The target is Phage tail assembly chaperone protein, E, or 41 or 14.

Target sequence: MLSRESILAADDLPREEVSIPEWNGTVFVQTMTGTERDRLEAAYNKEPGKDFRARMAVATVCDETGKRLFSEKDILPLGTKSAAALDRILEVAMRLSAFTKKDVDALEGNSNASPSEDSASSSH

Starting nanobody sequence: QLQLVESGGGLVQAGGSMRLSCAASGTFFNFLMGWHRQAPGKQRELVAKILVSRTDYDDSVKGRFTISRDNTKNTVYLQMNSLKVEDTAVYYCAAIDFFNTEKVYWGQGTQVTVSS

Predicted structure:
Amino acid sequence: MLSRESILAADDLPREEVSIPEWNGTVFVQTMTGTERDRLEAAYNKEPGKDFRARMAVATVCDETGKRLFSEKDILPLGTKSAAALDRILEVAMRLSAFTKKDVDALEGNSNASPSEDSASSSH
Amino acid sequence: QLQLVESGGGLVQAGGSMRLSCAASGTFFNFLMGWHRQAPGKQRELVAKILVSRTDYDDSVKGRFTISRDNTKNTVYLQMNSLKVEDTAVYYCAAIDFFNTEKVYWGQGTQVTVSS
């Protein structure tokens, strides 16, 4: 049985070290908290695609202990950095935070094995 | 709501090349994109996928097929070289939204026929 204390104390945000050759070093990319994901999604819904690379970096890039390196003030400065460098971060962040192995396997495993049809019966 | 339209299919001789295109109705920057194929009497199978710049391929097409994307044109491509009769199938573009991974968007498909 989970308790309030065990839930709040749990280390539930996996992270992955990412090599960034353009910056001659590494960073860590961690999964988002609920608050970070809500903020990212709200910004995307307001202006789809705008500053998405930088916003994802703010939400996920951390040091080896999981401490975030950037805040909202850094979106514009990060937007001036190499797109290739930011894309390395983005790929890992998206994979860890939403495109789990299960979701990737679902694409690999043929959608016809699920009850949803690829006909236009539900196009939403 | 994302709509996907495939084009570029047709008849080609074995050993030939063909490029398929998948045009998206809007920005797909936040999507995992893939190409699937379904040969007559067979189940649909993944051929290639791309997330940001990372690509992965089914073993049967490695070295022959290349998936790529152009975000300014909202288009994903499948370059198919050294085509074999076994590559004959209807090819489908597919997409999964980062913000809603339970929904897979499918195109209508384009026929590729490889003759000997």

All structures and binding outcomes here are predictions from modelled interfaces, not measurements.

## Trial 1: F98L/F99Y

The CDR3 mutations F98L/F99Y were strongly disfavored by the calculation. In the starting design, binder F98 nestled among target M32, M56, M94, S97, A98 and F99, with a backbone hydrogen bond to R37. Binder F99 lay against target L40, E41, Y44 and F52. The variant could not be placed reliably. These largely nonpolar surfaces may suit phenylalanine better than a smaller leucine or a hydroxyl-bearing ring, though either mutation could have been responsible.

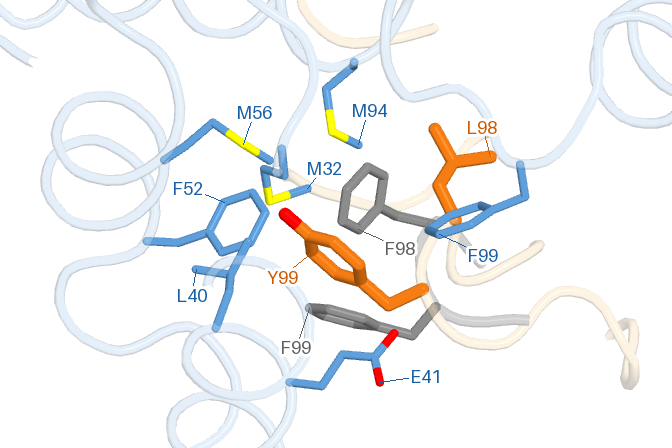
F98L/F99Y, with old side chains gray, new ones orange and target residues, including M32, L40, F52 and M94, blue. Here and below, any dashes link polar atoms that lie close in one sampled model; the text counts only contacts that most of the models share.

## Trial 2: R54Q/T101N

With R54Q/T101N, predicted affinity decreased relative to the start. In CDR2, position 54 exchanged packing against target E91 for a backbone hydrogen bond to it. In CDR3, N101 kept threonine's hydrogen bond to target D103 and added one to the backbone of A98, but no longer packed against target A98 or F99. Binder L51 also lost target R95. The added hydrogen bonds apparently did not repay the lost packing.

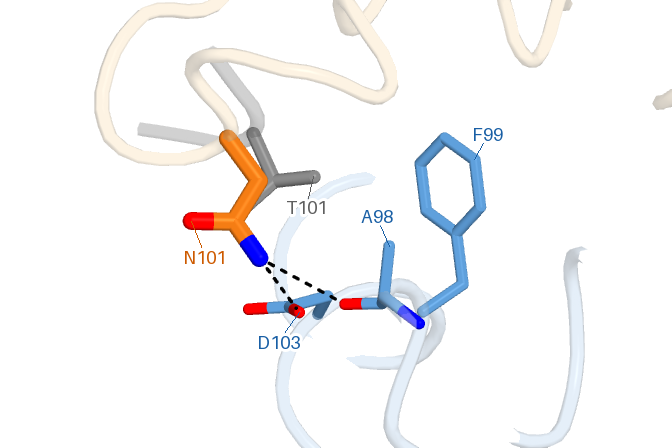
T101N beside target A98, F99 and D103.

## Trial 3: V52K/K103H

The modelled interface deteriorated sharply with V52K/K103H. Binder V52, in CDR2, had rested against D87, L90 and E91 on a target helix, while K103 in CDR3 touched target S123. No dependable binding mode emerged. Lysine might seem a good partner for the acidic residues, but it is much longer than valine and may have spoiled the fit against L90.

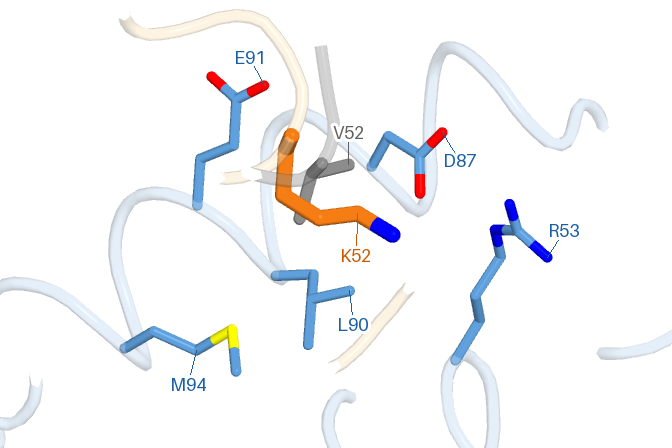
V52K near target D87, L90, E91 and M94.

## Trial 4: N30I/V52F

N30I/V52F greatly decreased predicted affinity. In CDR1, N30 had hydrogen-bonded to target Y44 and touched target F52, whereas isoleucine found no stable partner. The binder's new phenylalanine kept target L90 and E91 and reached M94, but left D87. The nanobody shifted, gaining hydrogen bonds through T27 while its L32 and I96 lost target F99. Hydrophobicity alone seemed insufficient at position 52, where the ring may have been too bulky.

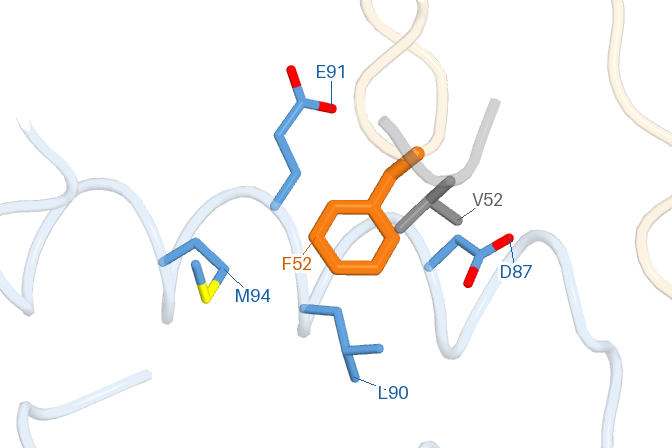
V52F with target D87, L90, E91 and M94.

## Trial 5: F31H/I96G

The calculation heavily disfavored F31H/I96G. CDR1 position 31 only grazed the target before and after. In CDR3, however, I96 had pressed against target F99 and L107, and glycine retained just a faint contact with L107. The binder moved, and its N30 lost the hydrogen bond to target Y44. Removal of the hydrophobic isoleucine was the likelier cause, although it was not tested alone.

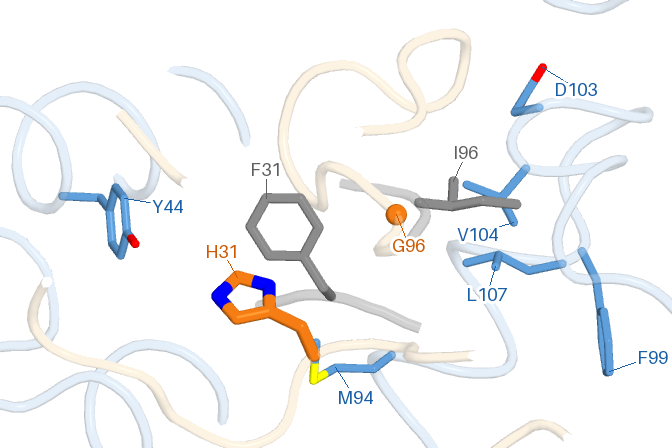
F31H/I96G amid target residues including M94, F99 and L107.

## Trial 6: M33K/R54S

Predicted affinity increased with M33K/R54S, and this variant replaced the start as the best design so far. In CDR1, K33 brushed target L107, where methionine had made no lasting contact. S54 preserved arginine's packing against target E91 and added a backbone hydrogen bond to it. Binder S53 gained a similar bond, and T27 reached target P48. The small serine may have let CDR2 settle against the helix, but a contribution from K33 could not be excluded.

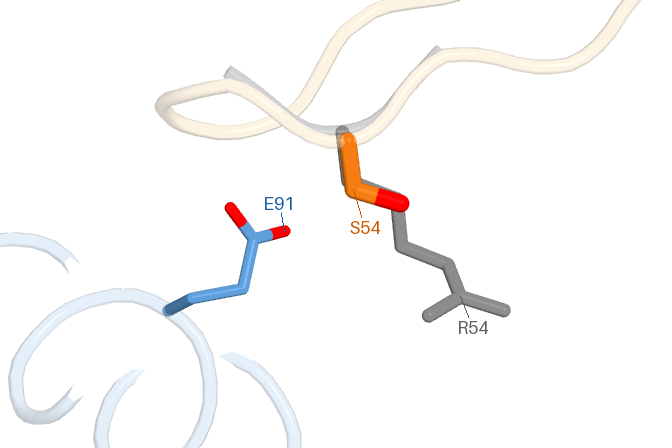
R54S next to target E91.

## Trial 7: V52K/K103I

Added to the M33K/R54S design, V52K/K103I made the modelled interface deteriorate severely. Binder K103 had only skimmed target A120, while V52 still sat against target D87, L90 and E91. The variant yielded no trustworthy complex. As V52K had now fared badly alongside two different mutations at a peripheral position, suspicion fell on the new lysine.

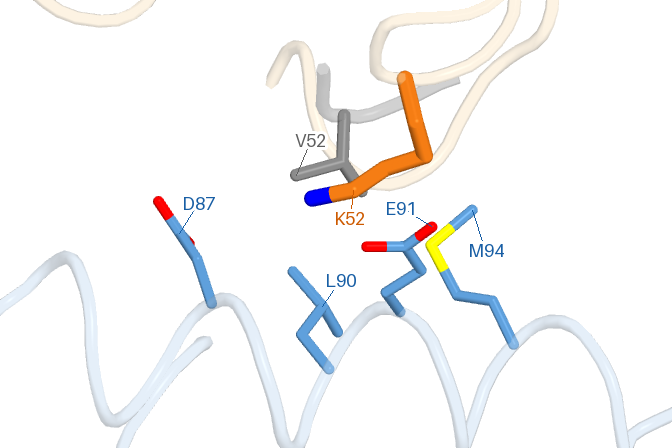
V52K alongside target D87, L90, E91 and M94.

## Trial 8: L51Q/V52K

L51Q/V52K was strongly disfavored by the calculation. Binder L51 had contacted target E91, M94, R95 and F99, forming a nonpolar patch on CDR2 together with V52. With both made polar, the nanobody's placement was too uncertain to assign contacts. Burying an amide and a charge costs favorable interactions with water, which this part of the target probably could not replace.

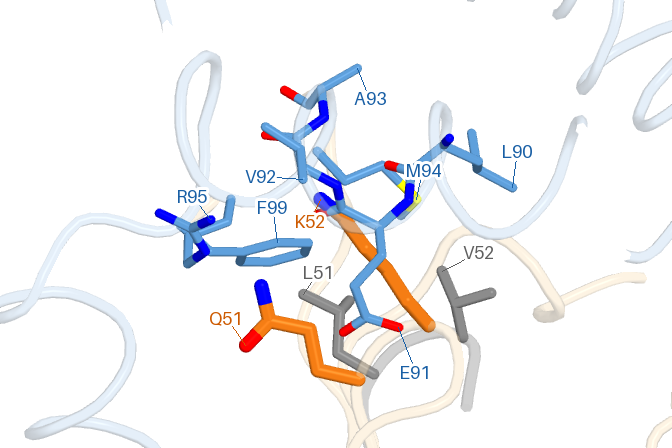
L51Q/V52K laid onto the earlier design's pose, near target L90, E91, M94, R95 and F99.

## Trial 9: S54R/T101D

S54R/T101D brought a large decrease in predicted affinity. The restored arginine still touched target E91, but lacked serine's backbone hydrogen bond and sat near the similarly charged target R95. Binder D101 formed a salt bridge with target K102 while giving up A98 and the hydrogen bond to D103, and the binding geometry changed. Repulsion from R95 and the acidic D103 may have outweighed the new ion pair.

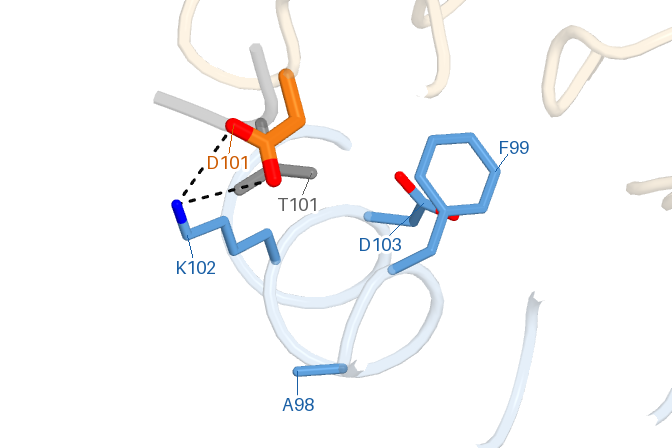
T101D with target A98, F99, K102 and D103.

## Trial 10: D97W/F98T

After D97W/F98T in CDR3, the modelled interface deteriorated greatly. Binder D97 had made little contact, and tryptophan gained packing against target Y44. Of the partners of F98, however, threonine kept only target M94 and F99. The nanobody repositioned, bringing its own F99 against target M32 and R37. Threonine probably could not fill the space left by phenylalanine, and a ring next door appeared to be no substitute.

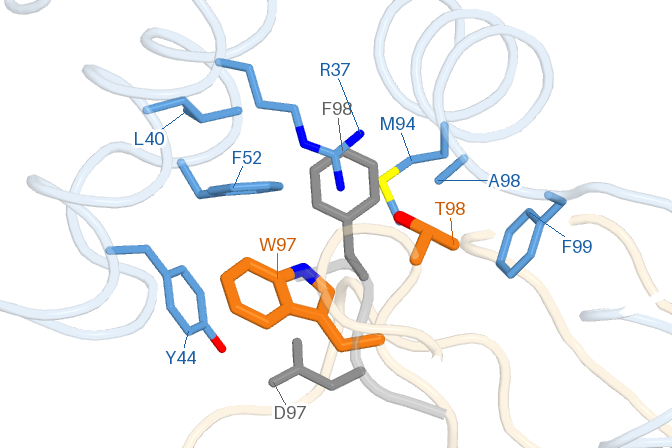
D97W/F98T among target residues including R37, Y44, M94 and F99.

## Trial 11: L32I/T101P

The calculation disfavored L32I/T101P. In CDR1, L32 had spanned target F99, V104 and L107, whereas isoleucine reached only the phenylalanine. Proline at binder position 101 lacked the hydroxyl that bonded to target D103, and only grazed that residue and A98. Both mutations thinned the contacts with the same region, so both may have contributed.

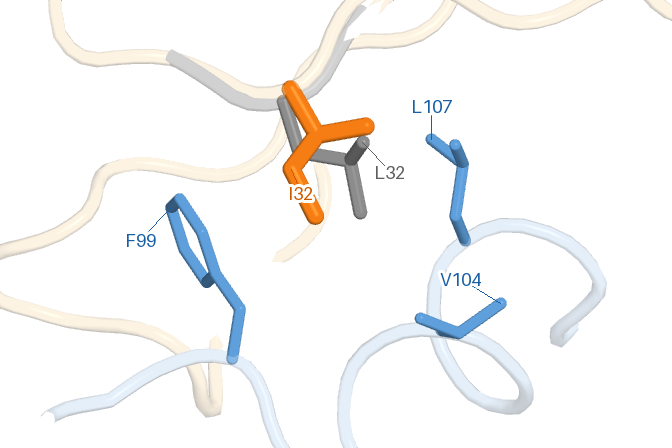
L32I facing target F99, V104 and L107.

## Trial 12: L32I/K103N

Predicted affinity decreased steeply with L32I/K103N. This time binder I32 held target F99 and L107 but again missed V104, and N103 lost lysine's faint contact with target A120. Elsewhere, binder T27, K49 and L51 lost target P48, V104 and F99, respectively. Isoleucine branches closer to the backbone than leucine and may fit less well here, but the local changes did not readily explain so large a decline.

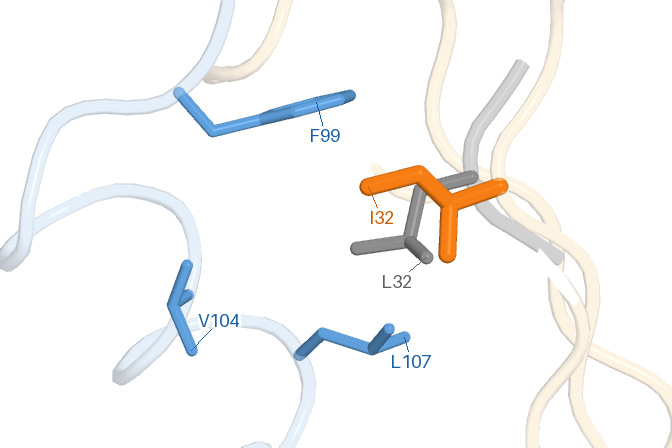
L32I and target residues F99, V104 and L107.

## Trial 13: N30G/S53R

N30G/S53R was favored by the calculation and joined M33K/R54S in the best design so far. Glycine gave up the hydrogen bond to target Y44 and made only light contacts. In CDR2, the new R53 kept the backbone hydrogen bond to target E91 and added packing against D87 and R88, despite the latter's like charge. Binder V52 and S54 each gained a hydrogen bond to E91, although S54 lost its packing there. Firmer CDR2 anchoring may have offset the losses, or glycine's flexibility may itself have helped.

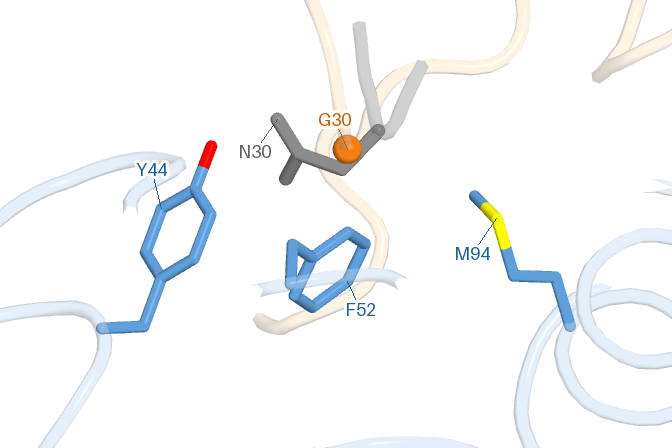
N30G near target Y44, F52 and M94.

## Trial 14: F31P/K49V

With F31P/K49V, the modelled interface deteriorated badly. Binder P31 sat more firmly against target M94 and F99 than phenylalanine had. In CDR2, K49 had lain against target L107 and formed a salt bridge with E108, whereas the short valine scarcely reached L107. The nanobody shifted, and its V52 lost the backbone hydrogen bond to target E91. Either the loss of lysine's reach or proline's constraint on CDR1 could have displaced it.

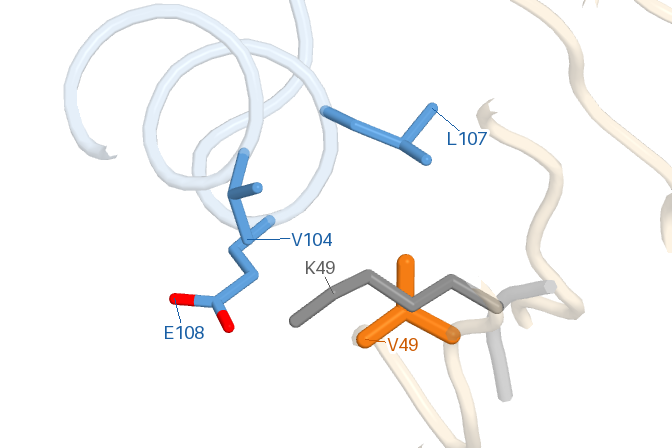
K49V beside target V104, L107 and E108.

## Trial 15: V52K/S54G

The calculation strongly disfavored V52K/S54G. Both original binder residues had hydrogen-bonded to target E91, and valine also fitted against D87 and L90. No reliable arrangement was found for the variant, as with every earlier one containing V52K. That pattern implicated the lysine, though removing serine's hydroxyl may have added to the cost.

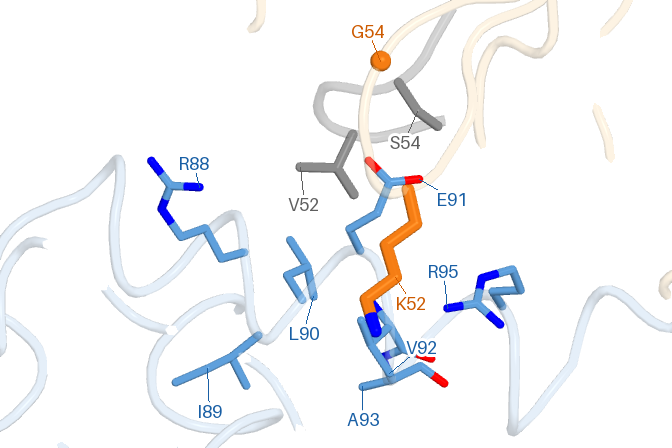
V52K/S54G laid onto the earlier design's pose, near target R88, L90, E91 and R95.

## Trial 16: G30N/T101P

G30N/T101P decreased predicted affinity. Binder N30 recovered its hydrogen bond to target Y44 and its packing against target F52. P101 stayed against target A98 and F99 but lost D103, while binder V52 and S54 lost the bonds to target E91 gained in trial 13. Recovering the Y44 bond was apparently not enough to compensate, though the effects of the two mutations could not be separated.

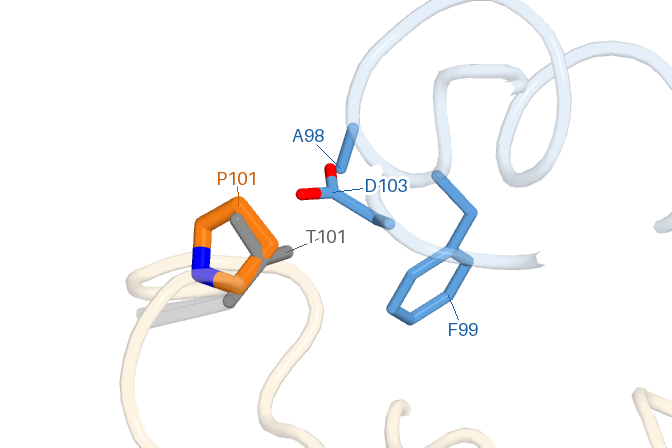
T101P with target A98, F99 and D103.

## Trial 17: F29I/K33M

The modelled interface improved with F29I/K33M, which became the best design so far. In CDR1, I29 touched the same target residues as phenylalanine: F52, R53 and L90. Restoring the original M33 removed a glancing contact with target L107, and binder K49 lost its salt bridge to target E108. These contacts did not explain the gain, but they suggested that neither a ring at position 29 nor that salt bridge was essential.

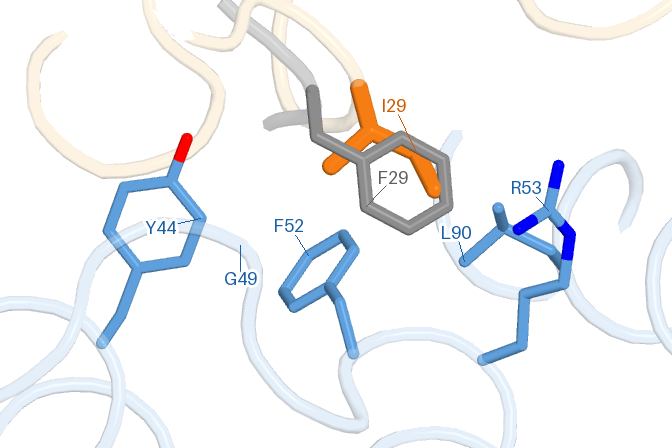
F29I among target residues including F52, R53 and L90.

## Trial 18: G34I/V52Y

Predicted affinity decreased greatly with G34I/V52Y. CDR1 position 34 had no persistent target contact in either form. Binder Y52 hydrogen-bonded to target D87 and still touched L90, but gave up E91. The nanobody moved, so that its L32 lost target L107 and framework H36 lost its hydrogen bond to that residue's backbone. Excess bulk at position 52 was again a plausible cause, although I34 might also have disturbed the nanobody's own packing.

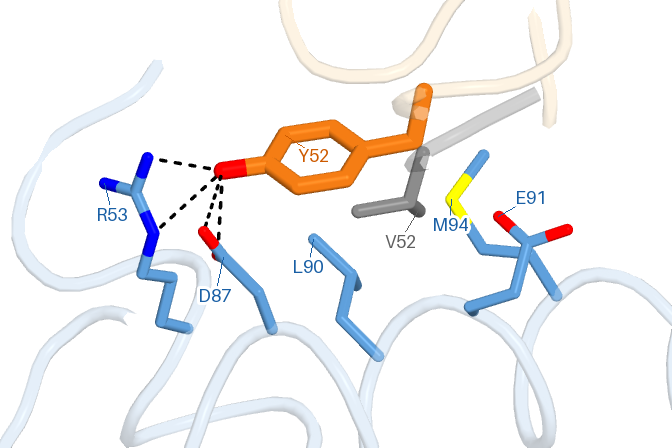
V52Y near target D87, L90, E91 and M94.

## The resulting design

The best design overall came from trial 17. It carried F29I/N30G/S53R/R54S, with position 33 back at methionine, and was strongly favored over the start by the calculation.

Final sequence: QLQLVESGGGLVQAGGSMRLSCAASGTFIGFLMGWHRQAPGKQRELVAKILVRSTDYDDSVKGRFTISRDNTKNTVYLQMNSLKVEDTAVYYCAAIDFFNTEKVYWGQGTQVTVSS

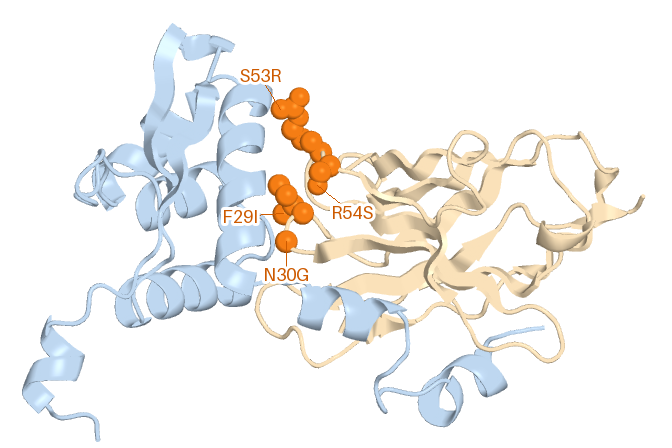
The whole final complex, with the target pale blue, the binder pale orange and the side chains that differ from the start as orange spheres.

## What this target wants from a binder

Because mutations came in pairs, preferences at single positions remain inferences. The predictions favor keeping a hydrophobic center: binder F98 among target M32, M56 and M94, and binder F99 against target L40, Y44 and F52. Around the target's own F99, they favor the aliphatic binder residues L32, L51 and I96, with threonine at 101. Toward target V104 and L107, they support retaining the long K49, alongside the untested framework contact from H36.

In CDR2, the predictions favor compact valine at 52, arginine at 53 and small serine at 54, a combination that made backbone hydrogen bonds with target E91. In CDR1, they favor nonpolar isoleucine at 29 and glycine at 30.

The calculations argue against lysine or aromatic rings at binder position 52, smaller side chains at 96 or 98, isoleucine at 32, and asparagine, aspartate or proline at 101. A new hydrogen bond or salt bridge did not rescue predicted affinity when the nanobody was displaced from its hydrophobic contacts.